Variants of a minibinder against Sm protein F

Target, Sm protein F from Pentapetalae: MATIPVNPKPFLNNLTGKPVIVKLKWGMEYKGYLVSVDSYMNLQLANTEEYIEGQFTGNLGEILIRCNNVLYLRGVPEDEEIEEAAED

Starting binder, 94 residues: SPEEEAEEYGEVLEFPNIPPMPEEEYEFYYKVFGGPPMYEEKEYREELKKLSREKREETLKEVNELLEKEKDKMSSFYLQLRTIKNILEKLLAQ

In silico complex, binder last:
């Protein structure tokens, strides 16, 4: 790996219920809410949008992403958007 | 240490590069590429460019048939087939 990995389970637990971006090895990106993570790091997302080469390709709703397809996962700055739109 | 790296990278988690598939799914990849599934999209692009137009057309037909049979649209095989299809269609449109 190019970087030393964080401990995945605390990282993923902290993002559960929050928006994430999941980049697949195959080029797709999925933006949605992280609903759950299993012991193998498979990811369940809700309200999921698919993007290919930056282009929106569809709403997928609730999906399961198998860990072997994932290149990386990161958070979205939802706190800023939620803080300004939802929690004020 | 992992704790130190977590502080530095925060919201980014890179996943290990784990082989994804049962052996029977490898039959398609060996037929088309002479080997196991690639590790990422750009490798598929480079390998598909090596194919003749005739082989690309043949492969696209097989990919479409396989996509119709796959019910799990989030399976590793389905996702890779979608990417291979997209690349083949762009190459054949040239």
């Amino acid at each position: 790996m190019a970087t030393i990995p964080v401990n995945p389970k605390p990282f993923l637990n902290n993002l559960t219920g929050k928006p994430v971006i999941v980049k697949l090895k195959w080029g797709m990106e999925y933006k949605g809410y992280l609903v759950s993570v299993d012991s193998y790091m498979n990811l369940q997302l809700a309200n999921t949008e698919e993007y290919i080469e930056g282009q929106f390709t569809g709403n997928l709703g609730e999906i399961l992403i198998r860990c072997n397809n994932v290149l990386y996962l990161r958070g979205v700055p939802e706190d800023e958007e939620i803080e300004e739109a939802a929690e004020d | 240490s992992p704790e130190e790296e977590a502080e530095e990278y925060g919201e980014v988690l890179e996943f290990p590069n784990i082989p994804p598939m049962p052996e029977e799914e490898y039959e398609f990849y060996y037929k088309v590429f002479g080997g196991p599934p690639m590790y990422e999209e750009k490798e598929y692009r480079e390998e598909l460019k090596k194919l003749s137009r005739e082989k690309r057309e043949e492969t696209l037909k097989e990919v479409n048939e396989l996509l119709e049979k796959e019910k799990d649209k989030m399976s590793s095989f389905y996702l890779q087939l979608r990417t291979i299809k997209n690349i083949l269609e762009k190459l054949l449109a040239q």

In the starting model, binder helices 2 and 4 meet the target loop carrying K25 and W26. Helix 4 also reaches the target's nonpolar L24 and M28, acidic E50 and E53, and polar N68 and N69. An N-terminal binder loop lies along a second stretch of the target that includes F11, M41, L71 and L73. Nothing here has been measured: every structure and every outcome is computed.

Each variant makes one edit to the binder and is compared with the best design so far.

1. F to P at position 15, in the N-terminal loop, raises predicted affinity and is carried forward. Binder F15 rests against target M41, L43, C67 and V70 and forms a backbone hydrogen bond with L71. Proline, which has no backbone NH, holds no lasting contact. The pose shifts, binder E11 leaves target F11, and binder L13 leaves target P8 and F11. These losses do not explain the gain, though a stiffer loop may suit the new pose.

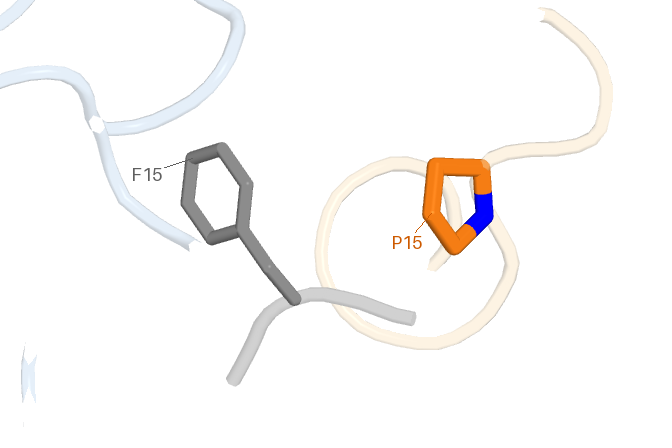
F to P at position 15, with the old binder laid onto the new pose; in close-ups the old side chain is gray, the new one orange and target residues blue, though none is near enough here. In every panel, a dashed line is a polar contact in that particular model; the text goes by what most predictions agree on, which may be fewer bonds.

2. Y to K at position 39, in the loop before helix 2, is strongly favored by the calculation and is kept. Both side chains only graze target K25 and W26, so direct contacts do not account for so large an effect. The binder does move, and trading a ring for a flexible, charged chain may let this loop settle better.

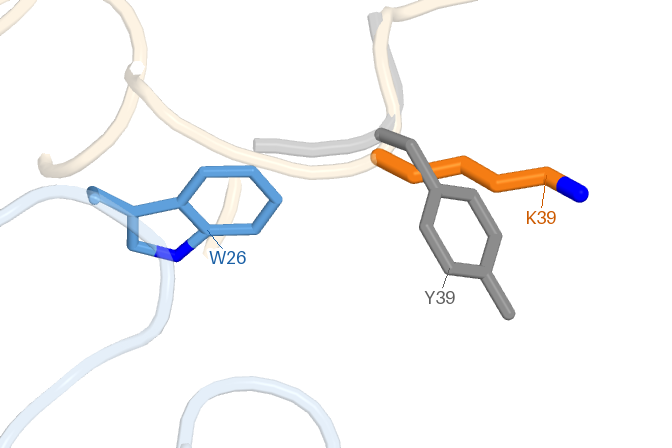
Y to K at position 39, with target W26.

3. With E to D at position 7, predicted affinity falls, so glutamate stays. The edit keeps the charge and shortens this loop side chain by one carbon. Neither residue holds on to the target, and although the pose shifts, the contacts offer no reason for the loss.

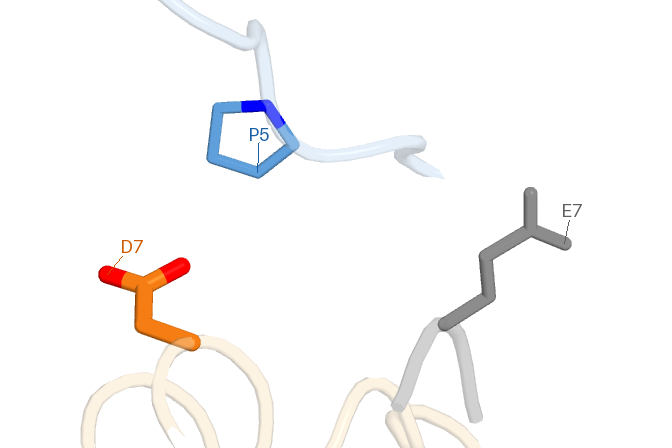
E to D at position 7, with target P5 and the old binder overlaid on the new pose.

4. E to M at position 14 has a negative predicted effect and is dropped. Neither side chain has a stable target partner from this loop position, and the pose changes. A nonpolar residue with nothing to bury itself against may suit the loop less well than a charged one.

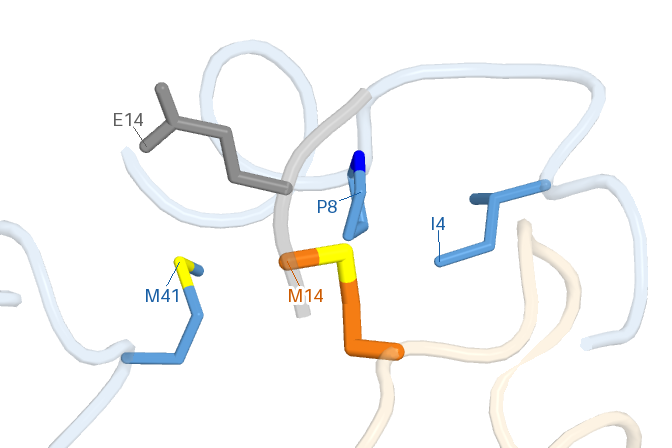
E to M at position 14, overlaid in the new pose, with target I4, P8 and M41.

5. K to G at position 90, in helix 4, is predicted to be harmful, and lysine is retained. Binder K90 forms a salt bridge with target E53, whereas glycine makes no lasting contact and the binder shifts. Losing the charge pair is the likely cost, perhaps compounded by glycine's poor fit to helices.

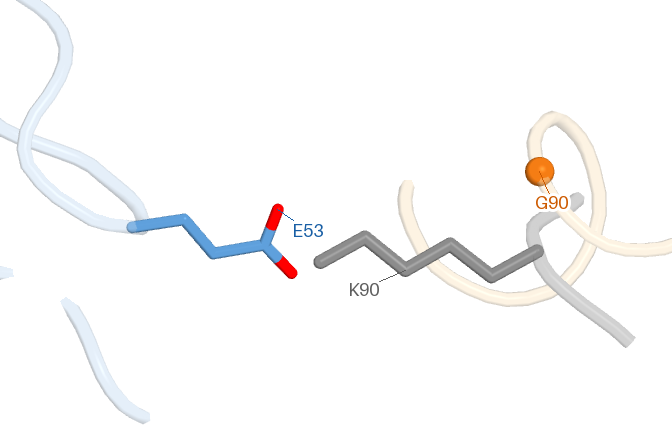
K to G at position 90, with target E53.

6. E to Y at position 11 is disfavored by the calculation and is not kept. In the best design so far, this loop glutamate has no steady partner. Tyrosine lies against target N7 in an altered pose, so gaining a contact does not by itself improve a design.

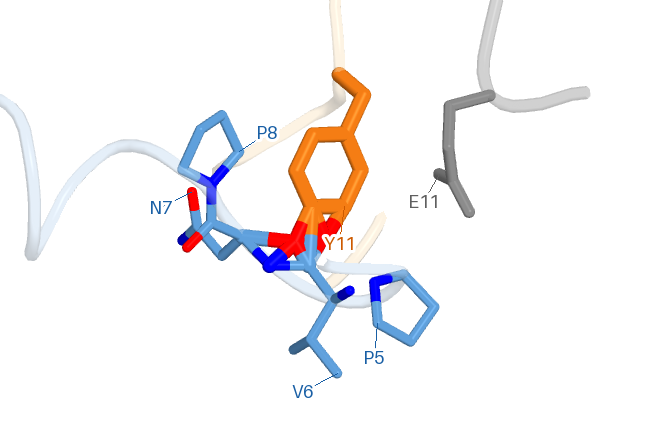
E to Y at position 11, overlaid in the new pose, with target P5, V6, N7 and P8.

7. N to R at position 86, in helix 4, is predicted to be helpful and joins the edits at positions 15 and 39. Asparagine only brushes target I52 and E53. In a shifted pose, arginine lies against I52, forms a salt bridge with E53 and hydrogen bonds to the backbone of target W26. Its length and charged tip probably explain the gain: the carbon chain can cover a nonpolar surface while the guanidinium group reaches two polar partners.

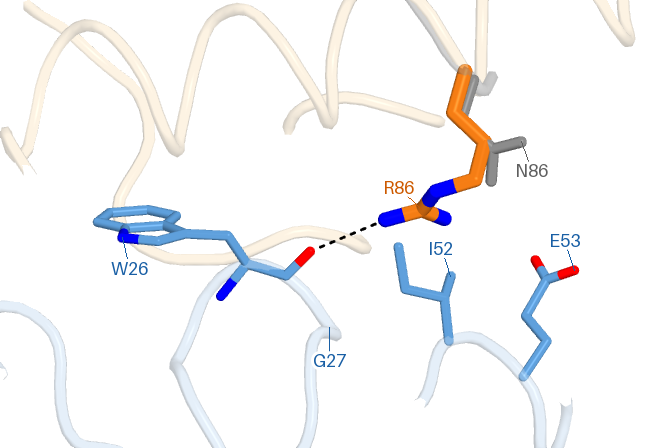
N to R at position 86, with target W26, G27, I52 and E53.

8. On changing T to G at position 83, in helix 4, predicted affinity falls sharply, and threonine stays. Binder T83 both presses against target W26 and hydrogen bonds to its backbone. The glycine variant cannot be placed reliably on the target, so its contacts are unknown. Removing the side chain plausibly costs both interactions and loosens the helix.

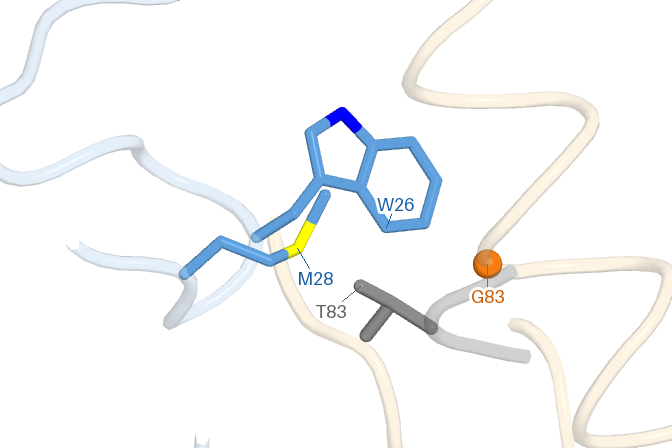
T to G at position 83, with target W26 and M28.

9. E to K at position 4 leaves predicted affinity about the same and is not adopted. The pose moves, but neither residue engages the target from this spot near the N terminus, which may be why even a charge reversal is tolerated.

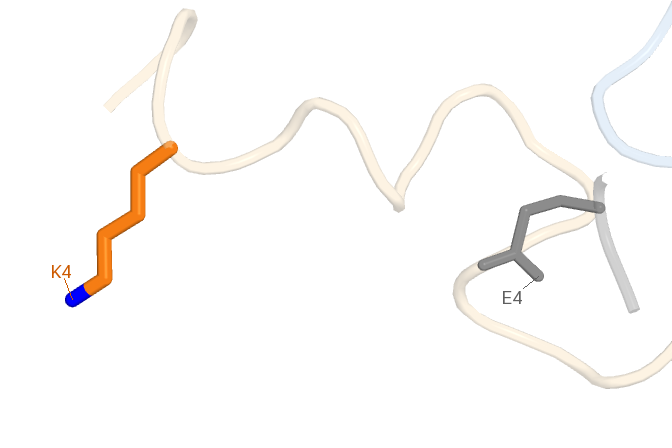
E to K at position 4, overlaid in the new pose, with no target residue near enough to draw.

10. The predicted effect of R to F at position 86 is negative, so arginine remains. Phenylalanine still touches target I52 and E53 from helix 4, but it can form neither the salt bridge nor the hydrogen bond to the target's W26 backbone. The pose shifts, and a new contact between binder E41 and target G27 does not compensate. Arginine's advantage therefore seems to depend on its polar tip as well as its size.

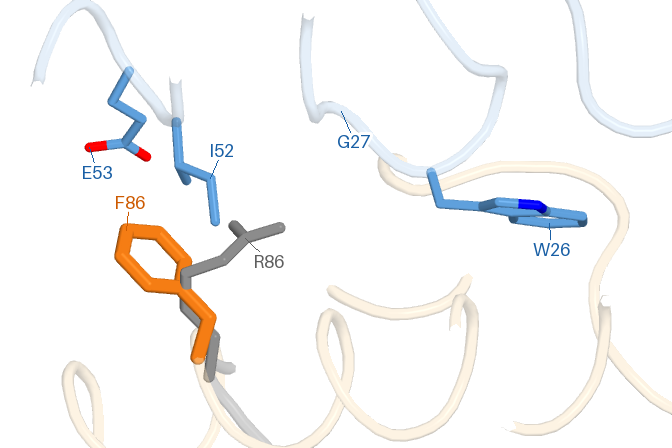
R to F at position 86, with target W26, G27, I52 and E53.

11. E to S at position 4 is predicted to be harmless, but brings no gain and is left out. Serine, like glutamate, has no regular contact with the target. Acidic, basic and small polar residues all fare alike at this loop position.

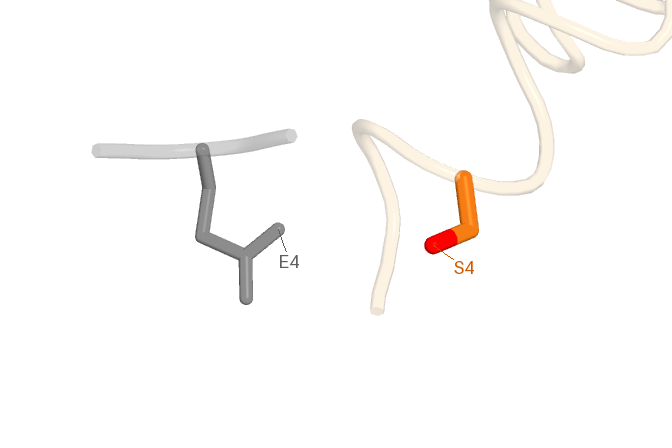
E to S at position 4, overlaid in the new pose, with no target residue in range.

12. E to Y at position 40, just before helix 2, is strongly disfavored by the calculation and is discarded. Binder E40 lies against target K25, a contact that tyrosine fails to keep. As the pose changes, binder S76 also loses its hydrogen bond to target N68. The ring may fit poorly here and disturb the seating of helix 4.

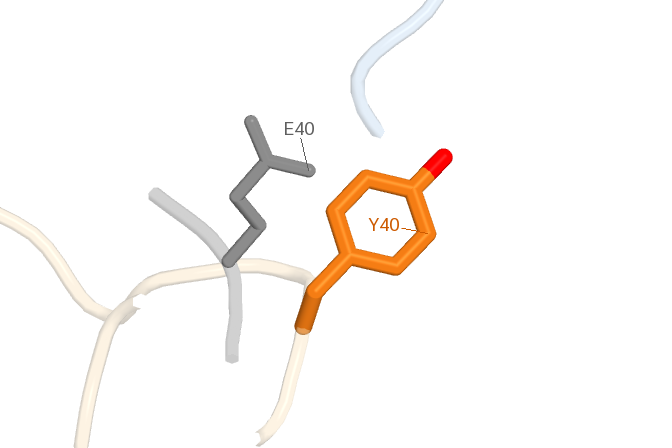
E to Y at position 40, overlaid in the new pose, with no target residue close enough to show.

13. L to K at position 13 makes little predicted difference, and leucine stays. Although this loop residue contacts the target in the starting design, it no longer does so steadily in the best design so far. Lysine finds no partner either as the pose shifts. An edit is best read against the current interface, since a position's role can change.

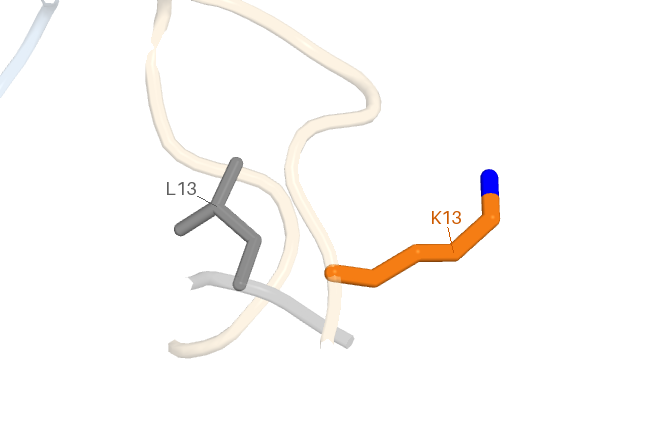
L to K at position 13, overlaid in the new pose, with no target residue near enough to appear.

14. Y to F at position 9 is neutral in the calculation and is not taken up. This loop tyrosine only skims target N7, and phenylalanine has no persistent contact in the shifted pose. The hydroxyl group appears to contribute little.

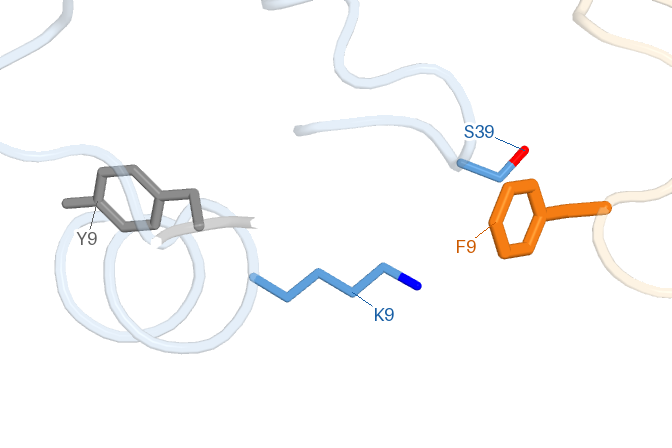
Y to F at position 9, overlaid in the new pose, with target K9 and S39.

15. With K to R at position 90, predicted affinity holds about level, so lysine is kept. Arginine preserves the salt bridge from helix 4 to target E53 despite a change in pose. Set beside the glycine variant, this suggests that the position needs a long, positive side chain and that either will serve.

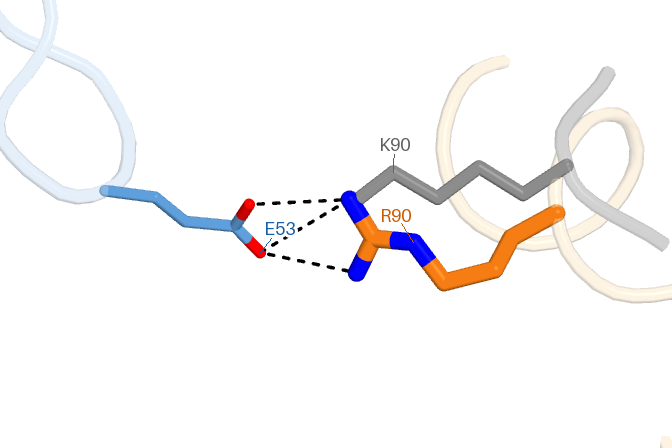
K to R at position 90, with target E53.

16. E to L at position 40 has essentially no predicted effect and is not carried forward. Leucine rests against target K25 as glutamate does, and the shifted pose brings binder P15 against target Y40. A negative charge thus seems unnecessary at this loop position. Contact with K25, which tyrosine loses, may matter more, and a lysine's carbon chain can accept a nonpolar neighbor.

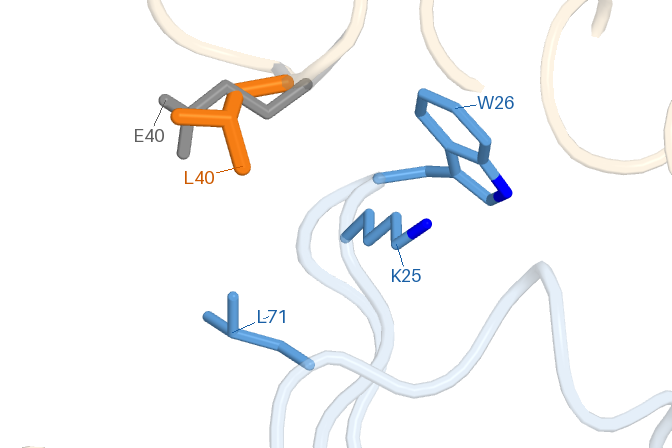
E to L at position 40, with target K25, W26 and L71.

17. Q to L at position 80, in helix 4, is predicted to be very harmful, and glutamine is retained. Both residues touch target W26, but with leucine the binder shifts and its neighboring L79 loses contact with target L24. The branched side chain may sit differently against the tryptophan and displace the helix. A more hydrophobic residue is not necessarily a better partner for an aromatic ring.

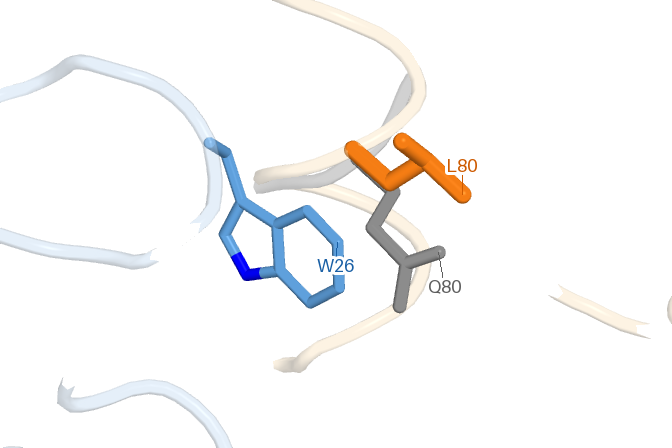
Q to L at position 80, with target W26.

18. E to R at position 8 is neither favored nor disfavored by the calculation, and glutamate stays. The original loop residue has no settled contact, while arginine just reaches target Y72 in a changed pose. So glancing a touch apparently adds little.

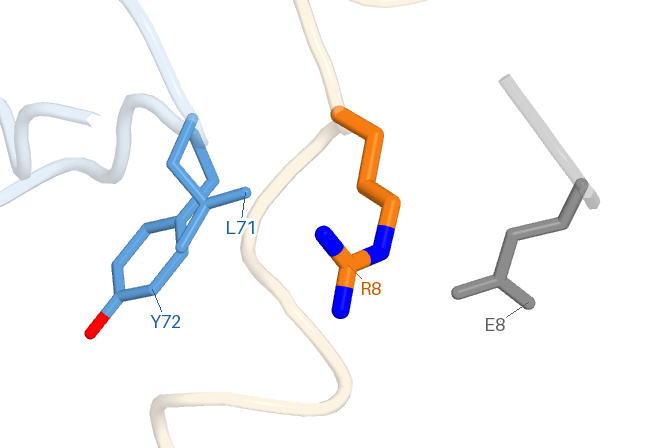
E to R at position 8, overlaid in the new pose, with target L71 and Y72.

19. M to W at position 38, in the loop before helix 2, has a large negative predicted effect and is rejected. Methionine lightly touches target W26, while tryptophan keeps no contact and the pose moves. That small loss hardly explains the outcome; the bulky ring may instead distort the loop.

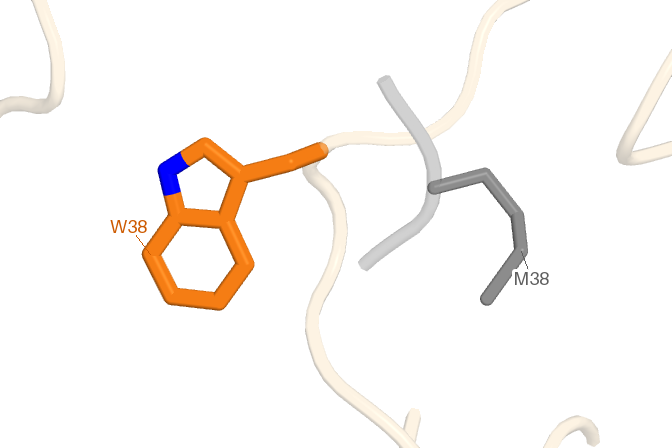
M to W at position 38, with no target residue close enough to draw.

The best design overall is variant 7, which combines F to P at position 15, Y to K at position 39 and N to R at position 86. The calculation favors it by a wide margin over the start, and its interface is predicted with confidence.

Final binder: SPEEEAEEYGEVLEPPNIPPMPEEEYEFYYKVFGGPPMKEEKEYREELKKLSREKREETLKEVNELLEKEKDKMSSFYLQLRTIKRILEKLLAQ

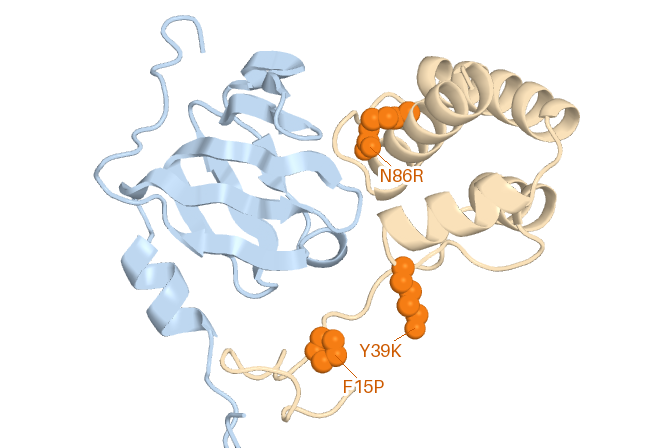
The whole final complex, with the target pale blue, the binder pale orange and the side chains that differ from the start as orange spheres.

The predictions favor a binder that surrounds target W26. Binder E41 and Y44 meet it from helix 2, with E41 also making a backbone hydrogen bond to target K25, while L79, Q80 and T83 meet it from helix 4. Threonine, which offers both packing and a hydrogen bond, is much preferred to glycine at position 83, and polar, unbranched glutamine is much preferred to leucine at 80. Nearby, binder M74 covers target I63, binder S76 hydrogen bonds to target N68 and N69, and binder R82 pairs with target E50. Positions 41, 44, 74, 76, 79 and 82 are not varied, so their roles rest on modelled contacts alone.

Opposite target E53, the predictions favor long, positive side chains: arginine at binder position 86, and lysine or arginine at 90. In the loop before helix 2, they favor lysine over tyrosine at 39, and at 40 a residue that stays against target K25, either glutamate or leucine. The N-terminal loop contributes little direct contact in the final model beyond binder P16 against target Y40. It tolerates the edits tried at 4, 8, 9 and 13, but does better with proline at 15 and with glutamate kept at 7, 11 and 14.

The changes to avoid, on these predictions, are aromatic residues at binder positions 38 to 40, glycine at 83 or 90, and nonpolar replacements for Q80 or R86.